Redesigning a minibinder for a bacterial heme-binding protein

The target is a heme-binding protein from a Gammaproteobacteria bacterium, possibly a single domain of it.

Target sequence: MELARDIATEAVLACRQDGYQVSAVVVDRHGLTRVALRDDGAARFTLEIAERKANMTVMAWTDSGQFRQSRADIRPELNHIDGLIVMDGGVKILSGGYNLGAVGVSGAPGGEKDAACARKVLENLNERIEFAID

Its site includes a helical stretch around Met59, helical residues such as Phe67 and Glu77, loops carrying Arg29, His30, Trp61, Arg71 and Ile81, and a strand bearing Tyr98 and Asn99. The 94-residue binder meets this surface with helices 1 and 4.

Starting binder: GVKEVMPMMFEFQDLYQEGNVEGLKKFGDEFVKAAAKSFSKKRLDDFRKTMNELIELFKEEKKDIEKLNEKRMEIANFLFDLLAAEAKKELENQ

Predicted complex (target, then binder):
């Protein structure tokens, strides 16, 4: 729980430093939510969107922005599935190649900016993430 | 439907991460049954070939991580094709 809490918190703070108020959601490798945080001014539905981005990421075992580009052909069909959204802003969390889950971010003016917040955090916490699995 | 296919995504990923050859063989049979009404015979044959290649890579003494990841992604694409087909059917029935 503590690592997931810190990932979500640091993602919100990273986006704050860029001037954005966001929600961040961390899920485990099966898409079960560990932590969900919404910044004070983050828009109404950003928690749900962040969760859907994280879920998309773990199902694809691929960052959601990359999946969005590679499977644009089925984007309309998949966007109708409850719990998923094919949008940039989900980033996978790996330790030694093992799937630990994902973080989804929503609220910045573009999913690539959401994802950038998450990537900064995963880089900063890399040592803690790598020690989560031996 | 979508409810049946979505868990298969996580099942495959768990079996892959475990290197569970027998589980992967059983998963392959489950996928073919689930996809029989949505996929052509050629697509099902392609899936079986890809799954067999993945299984053979796991049996090698020195595992080729890059090829394993490539086959994992190919299998995932078959699963997403089926998931999309089931989602489309559900939209048409609304």
């Amino acid at each position: 729980m503590e690592l997931a809490r810190d990932i979500a918190t640091e993602a919100v703070l990273a986006c704050r430093q860029d001037g954005y108020q966001v929600s961040a959601v961390v899920v485990d490798r099966h898409g079960l939510t560990r932590v969900a945080l919404r910044d004070d001014g983050a828009a109404r539905f950003t928690l749900e969107i962040a969760e859907r981005k994280a879920n998309m990421t773990v199902m694809a075992w691929t960052d959601s922005g990359q999946f969005r580009q590679s499977r644009a052909d089925i984007r309309p069909e998949l966007n109708h599935i409850d719990g998923l959204i094919v949008m940039d802003g989900g980033v996978k969390i790996l330790s030694g190649g093992y799937n630990l889950g994902a973080v989804g971010v929503s609220g910045a003016p573009g999913g690539e900016k959401d994802a950038a917040c998450a990537r900064k955090v995963l880089e900063n916490l890399n040592e803690r993430i790598e020690f989560a699995i031996d | 439907g979508v409810k049946e296919v979505m868990p298969m995504m996580f099942e495959f990923q768990d079996l892959y991460q475990e290197g569970n050859v027998e589980g992967l063989k059983k998963f392959g049979d489950e996928f073919v049954k689930a996809a029989a009404k949505s996929f052509s015979k050629k697509r099902l044959d392609d899936f079986r070939k890809t799954m067999n290649e993945l299984i053979e890579l796991f049996k090698e003494e020195k595992k080729d991580i890059e090829k394993l990841n490539e086959k994992r992604m190919e299998i995932a694409n078959f699963l997403f094709d089926l998931l999309a087909a089931e989602a489309k059917k559900e939209l048409e029935n609304q």

All structures and binding changes here come from computation on predicted interfaces, and none is measured. Each step makes substitutions in the binder and is compared with the reference, the best design up to that point.

Problem 1. What does Met6Phe/Lys88Arg do to the starting design?

Solution. The pair is predicted to be tolerated, with no clear change, so the reference stays. In helix 1, Phe6 covers the same target residues as methionine: Met59, Ile81 and Leu84. In helix 4, Arg88 forms a salt bridge with target Glu77, which lysine only grazed, but this brings no evident net gain.

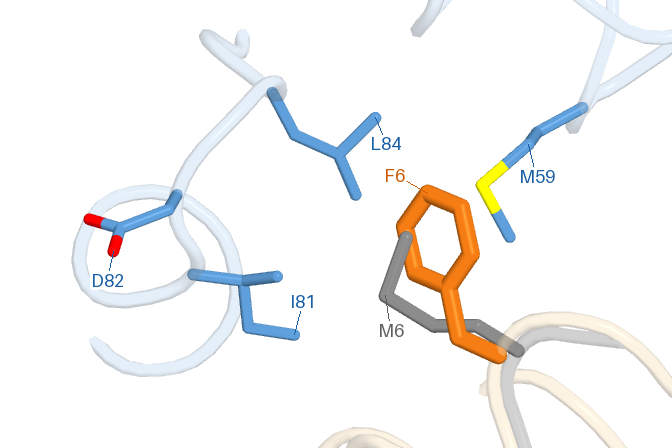
Met6Phe beside target Met59, Ile81 and Leu84, with the old side chain gray, the new one orange and target residues blue. Dashes in these pictures mark polar contacts in a single prediction; the text follows the consensus of the predictions, so the two can differ.

Problem 2. How does Met6Arg/Phe10Val/Gln13Ile fare?

Solution. It is predicted to destabilize the complex and is dropped. Arg6 hydrogen-bonds to the backbone of target Asp82 but leaves Met59 and Leu84. Of the target's His30, Val58 and Met59, all reached by phenylalanine, Val10 keeps only His30. Ile13 cannot make glutamine's hydrogen bonds to the target backbone at Val58 and Met59. All three helix 1 positions let go of target Met59, a plausible cause.

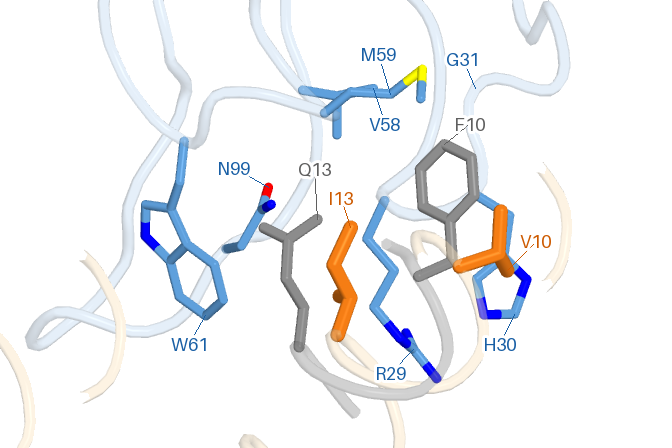
Gln13Ile and Phe10Val near target His30, Val58, Met59 and Trp61.

Problem 3. What follows from Asp14Glu/Phe80Met/Leu83Asp?

Solution. The prediction is severely damaging, and no reliable bound structure emerges. In the reference, binder Asp14 pairs with target Arg29 and His30, binder Phe80 lies against target Met56, Met59, Ala60, Phe67 and Leu78, and binder Leu83 touches target Leu78 and Ile81. A charge at 83 seems ill suited to such greasy neighbors, though any of the three substitutions could be responsible.

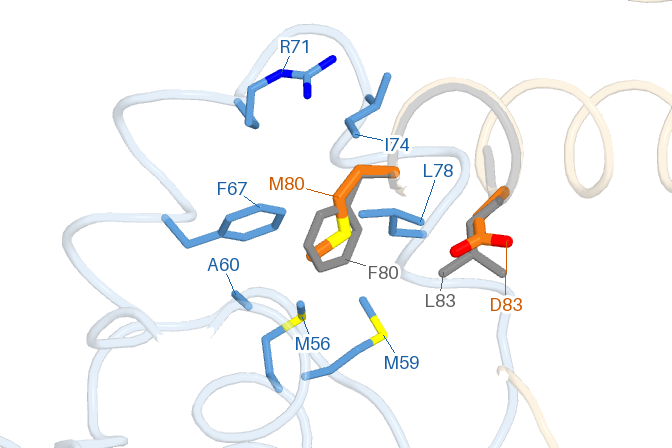
Phe80Met and Leu83Asp near target Met56, Met59, Phe67 and Leu78.

Problem 4. What is expected of Asp14Ser/Arg72Glu/Asp81Asn?

Solution. This set is predicted to destabilize the complex greatly, again leaving its placement uncertain. It removes the binder carboxylates that form salt bridges with target Arg29 (Asp14) and Arg71 (Asp81), and replaces the arginine resting on target Trp61 with an acid. Losing both charge pairs is a likely explanation.

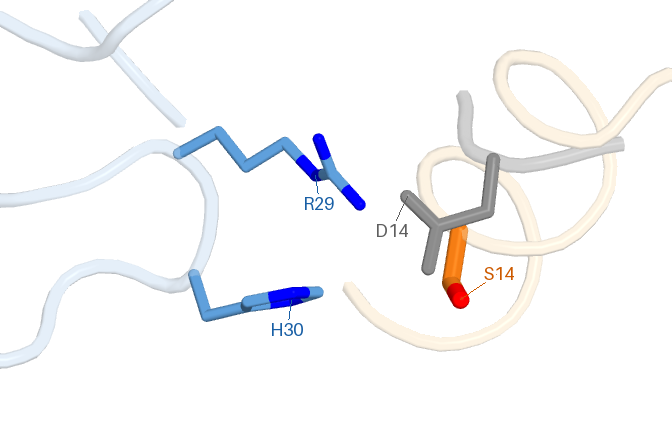
Asp14Ser beside target Arg29 and His30.

Problem 5. How does Phe10Leu/Gln17Tyr compare with the reference?

Solution. It is predicted to be damaging. Leu10 retains target His30 and Met59 but not Val58. Binder Gln17 lay against target Trp61 and Tyr98 and hydrogen-bonded to the Asn99 backbone, whereas tyrosine keeps only Tyr98. Its rigid ring probably cannot stand in for a flexible amide here.

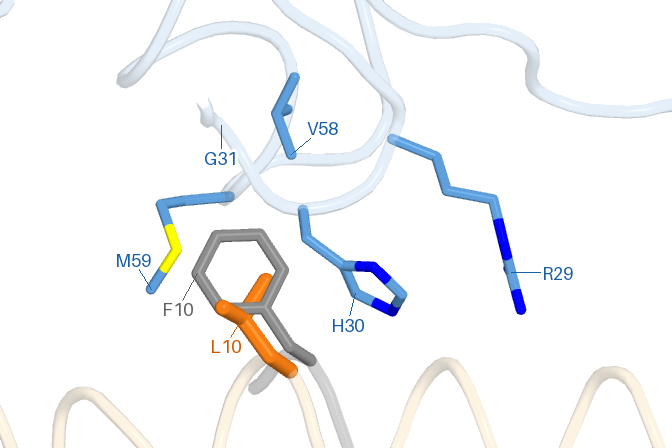
Phe10Leu near target His30, Val58 and Met59.

Problem 6. What happens with Phe10Val/Phe80Leu?

Solution. A less stable complex is predicted. Val10 again reaches only target His30, while Leu80 keeps target Phe67 and gives up Met56, Met59, Ala60 and Leu78. Both replacements are hydrophobic, so size and shape appear to matter as well as greasiness.

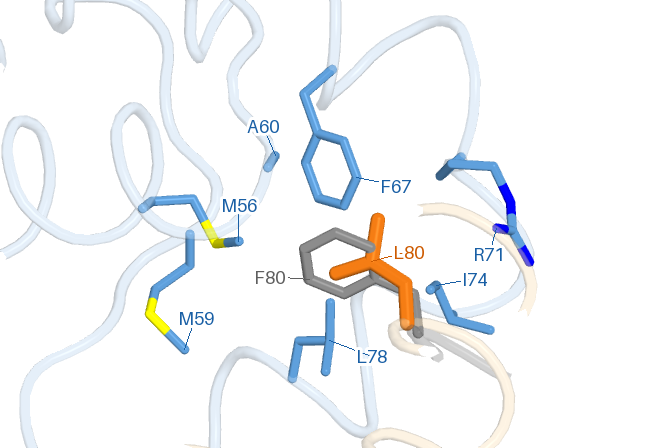
Phe80Leu among target Met56, Met59, Ala60, Phe67 and Leu78.

Problem 7. What is the effect of Phe10Tyr/Gln13Gly/Lys25Glu?

Solution. The combination is predicted to be advantageous and becomes the reference. Tyr10 keeps a ring against target His30 and Met59, though it loses Val58. Gly13 gives up glutamine's hydrogen bonds and only brushes target Trp61, while binder Gln17 gains packing on target Asn99. Glu25, in helix 2, has no lasting contact with the target. These contacts do not readily explain the gain.

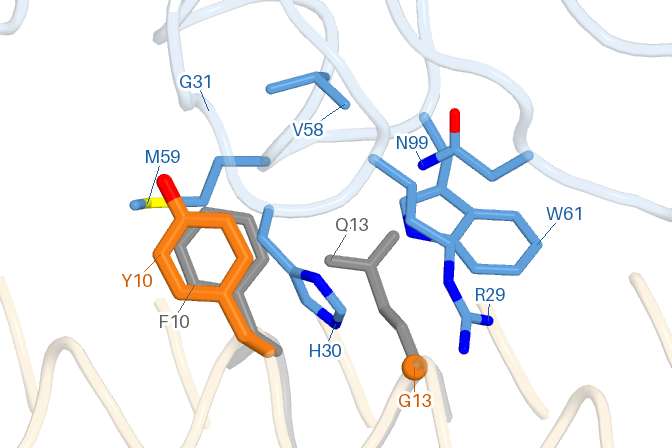
Phe10Tyr and Gln13Gly near target His30, Val58, Met59 and Trp61.

Problem 8. Where does Gln17Tyr/Ala84Lys lead?

Solution. It is predicted to be strongly damaging. Tyr17 once more touches only target Tyr98, abandoning Trp61 and Asn99. Lys84, in helix 4, keeps alanine's contact with target Ile74, and adds Glu77 and a salt bridge to Asp73. That bridge does not rescue the design; the lost glutamine contacts or lysine's bulk may outweigh it.

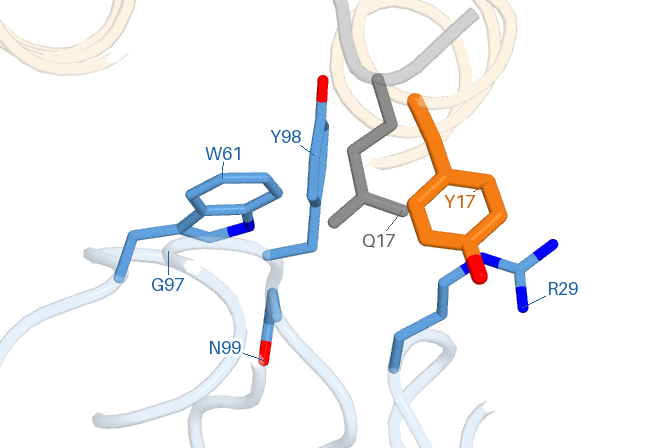
Gln17Tyr near target Trp61, Tyr98 and Asn99.

Problem 9. What does Ala76Ile/Ala87Val do?

Solution. This pair is predicted to stabilize the complex and is carried forward. Both sit in helix 4. Binder Ala76 made no consistent contact, but isoleucine reaches target Ala60 and Trp61. Val87 meets target Glu77 and Ile81, as alanine did, with more bulk. Binder Met73 also settles on target Trp61, while binder Met6 leaves target Leu84. Better hydrophobic coverage probably helps, though neither substitution is tested alone.

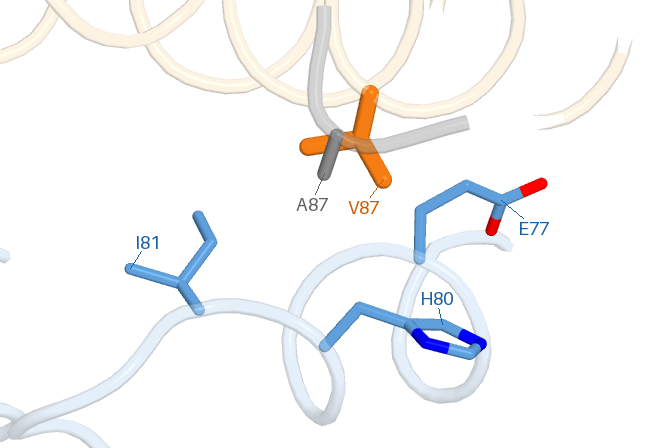
Ala87Val beside target Glu77, His80 and Ile81.

Problem 10. How does Met9Phe/Arg43Lys fare?

Solution. The prediction is advantageous, making this the new reference. Phe9 in helix 1 rests on target Met59, as methionine did, and position 43 in helix 3 has no stable target contact either way. Aromatic rings pack well against methionine sulfur, which might help, but the unchanged partners leave the cause open.

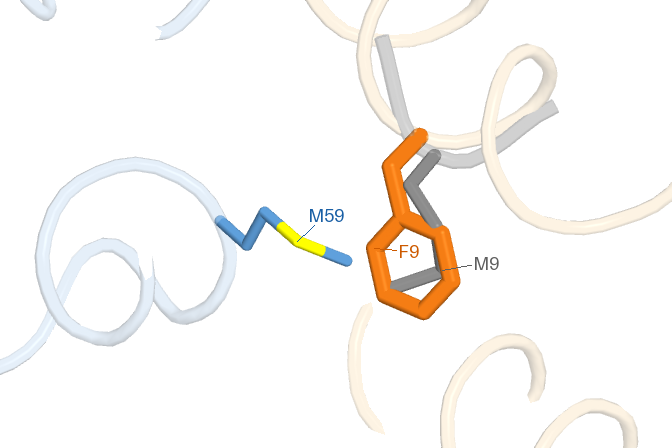
Met9Phe beside target Met59.

Problem 11. What follows from Tyr16Pro/Ile76Val?

Solution. The pair is predicted to destabilize the complex sharply. Pro16 loses tyrosine's contact with target Trp61 and may distort helix 1. The shorter Val76 keeps target Ala60 but also loses Trp61, and binder Gln17 no longer packs against target Trp61 or Asn99. Uncovering the tryptophan from several sides is probably costly.

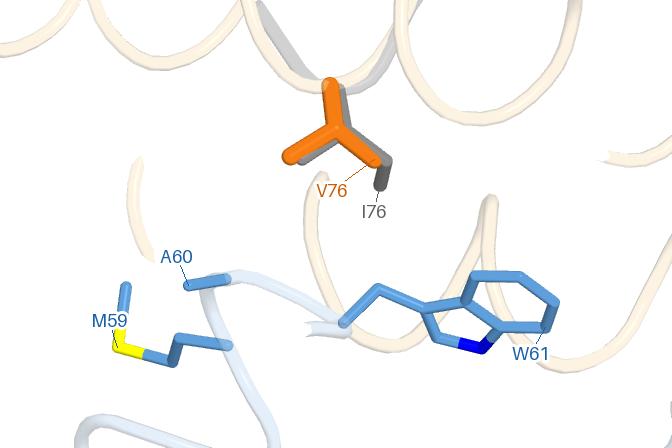
Ile76Val near target Met59, Ala60 and Trp61.

Problem 12. What is expected of Ile76Lys/Leu91Phe?

Solution. It is predicted to be very damaging. Lys76 still touches target Trp61 and hydrogen-bonds to the Met59 backbone, but it loses Ala60, and binder Met73 slips off the tryptophan. Phe91, in helix 4, meets target His80 just as leucine did. Putting a charge in a nonpolar spot at 76 is the likelier culprit.

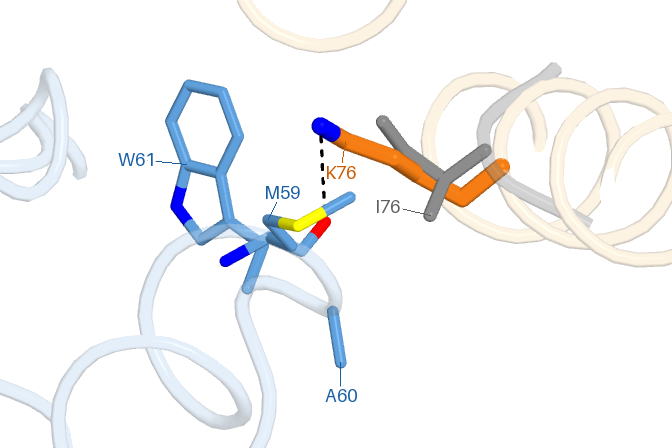
Ile76Lys near target Met59, Ala60 and Trp61.

Problem 13. How does Phe9Leu/Leu83Ile/Ala84Asn compare with the reference?

Solution. The set is predicted to be destabilizing. Leu9 stays on target Met59, and Asn84 keeps alanine's target partners, Ile74 and Glu77. The clearest loss is at binder position 83, where isoleucine scarcely reaches target Leu78 and Ile81. Branching nearer the backbone may spoil the fit that leucine provides.

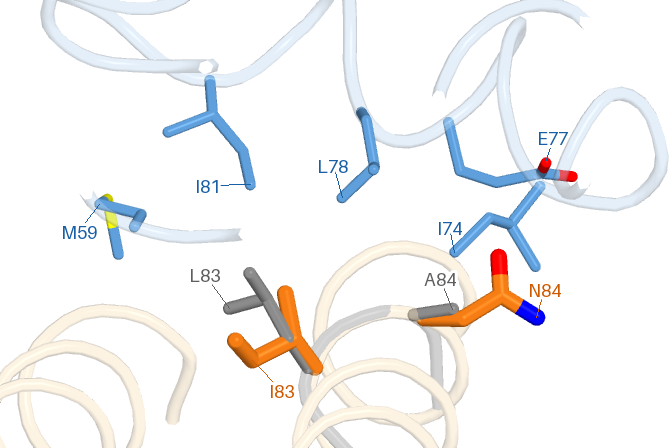
Ala84Asn and Leu83Ile near target Ile74, Glu77, Leu78 and Ile81.

Problem 14. What happens with Tyr10Arg/Leu91Asn?

Solution. The prediction is damaging. Arg10 keeps target His30 but loses Met59, and brings a positive charge into the neighborhood of target Arg29. Asn91 adds a hydrogen bond to target His80, which binder Val87 now touches too. Those additions apparently fail to make up for the lost ring.

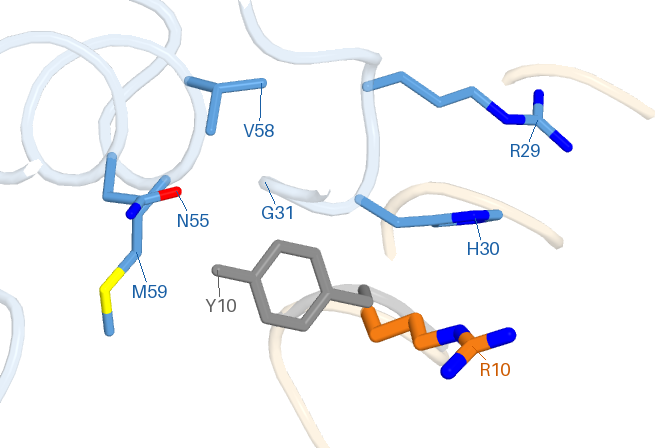
Tyr10Arg near target Arg29, His30 and Met59.

Problem 15. What is the effect of Phe9Trp/Met73Trp?

Solution. Together they are predicted to destabilize the complex. Trp9 stays on target Met59 and adds a hydrogen bond to its backbone. Trp73 leaves methionine's partner, target Trp61, for Phe67 and Ser70. That exchange may be a poor one, or either large ring may fit awkwardly.

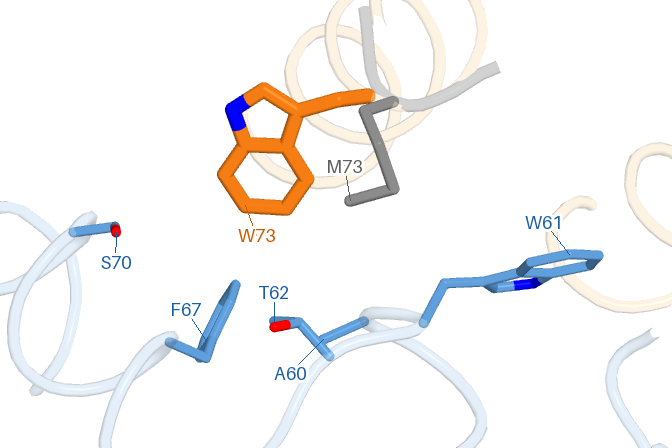
Met73Trp near target Trp61, Phe67 and Ser70.

Problem 16. Where does Asp14Phe/Phe80Tyr/Ala84Gly lead?

Solution. It is predicted to be severely damaging, with no trustworthy arrangement of the complex. Phe14 cannot pair with target Arg29, Tyr80 adds a hydroxyl where phenylalanine met a nonpolar pocket, and Gly84 removes the methyl group touching target Ile74 and Glu77. Glycine may also loosen helix 4, so the blame cannot be assigned.

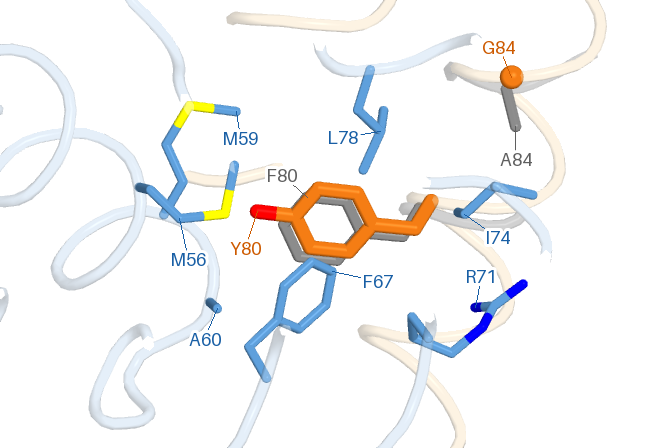
Phe80Tyr and Ala84Gly near target Met56, Phe67, Ile74 and Leu78.

Problem 17. What does Gly13Lys/Phe80Leu do?

Solution. This pair is predicted to be damaging. Where glycine hardly touched the target, Lys13 lies against target Arg29, Trp61 and Asn99, hydrogen-bonding to Asn99 and the backbones of Arg29 and Val58. Leu80, as in step 6, keeps only target Phe67. The underfilled pocket seems to cost more than any benefit from the lysine.

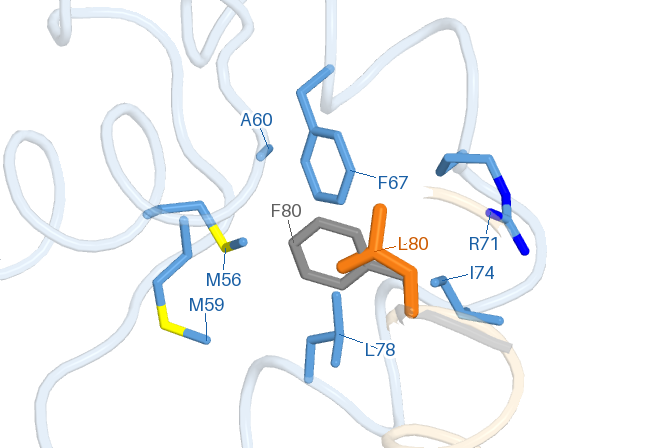
Phe80Leu among target Met56, Met59, Phe67, Ile74 and Leu78.

Problem 18. How does Asp14Gln/Arg72Leu/Phe80Tyr fare?

Solution. A large destabilization is predicted. Gln14 trades the salt bridge with target Arg29 for a hydrogen bond and loses His30. Leu72 stays on target Trp61, though binder Met73 leaves it. Tyr80 keeps all of phenylalanine's partners and hydrogen-bonds to the backbone of target Ala60. The missing aspartate is a reasonable suspect, although burying the hydroxyl could also cost.

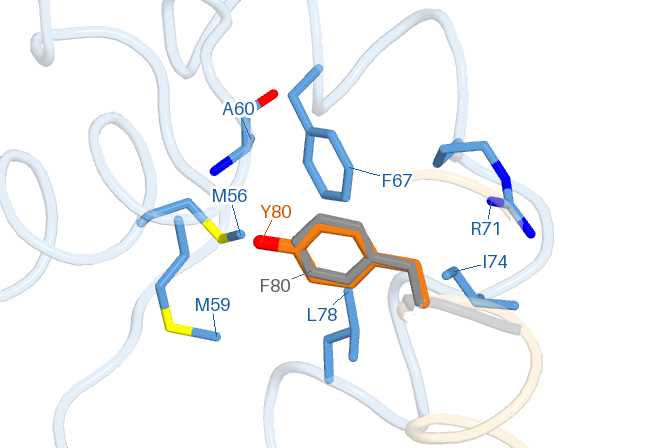
Phe80Tyr among target Met56, Met59, Ala60, Phe67 and Leu78.

The best design overall comes from step 10 and carries Met9Phe/Phe10Tyr/Gln13Gly/Lys25Glu/Arg43Lys/Ala76Ile/Ala87Val. It is predicted to bind far better than the start, with a confidently modelled interface.

Final binder: GVKEVMPMFYEFGDLYQEGNVEGLEKFGDEFVKAAAKSFSKKKLDDFRKTMNELIELFKEEKKDIEKLNEKRMEIINFLFDLLAAEVKKELENQ

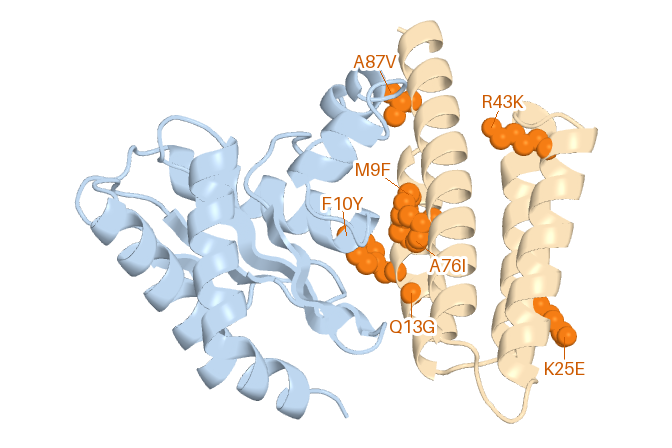
The final complex, with the target pale blue, the binder pale orange and side chains that differ from the start as orange spheres.

What does this target want from a binder? Because substitutions come in groups, preferences at single positions remain inferences. The predictions favor a hydrophobic center, with binder Phe80 filling the pocket formed by target Met56, Met59, Ala60, Phe67, Ile74 and Leu78. Beside it they favor leucine at binder position 83, alanine at 84 and valine at 87. Along helix 1 they favor the rings of Phe9 and Tyr10 on target Met59, and they favor surrounding target Trp61 with binder Tyr16, Gln17, Arg72, Met73 and Ile76.

Among polar contacts, the predictions favor binder Asp14 against target Arg29 and His30, since every design replacing it fares far worse. They also support keeping binder Gln17 on the target's Asn99 backbone and, more tentatively, binder Asp81 against target Arg71. Position 6 accepts methionine or phenylalanine, and 88 lysine or arginine. They argue against shrinking the rings at 10 and 80, placing charges at 76 or 83, putting proline at 16 or tyrosine at 17, and giving up close packing for an extra hydrogen bond.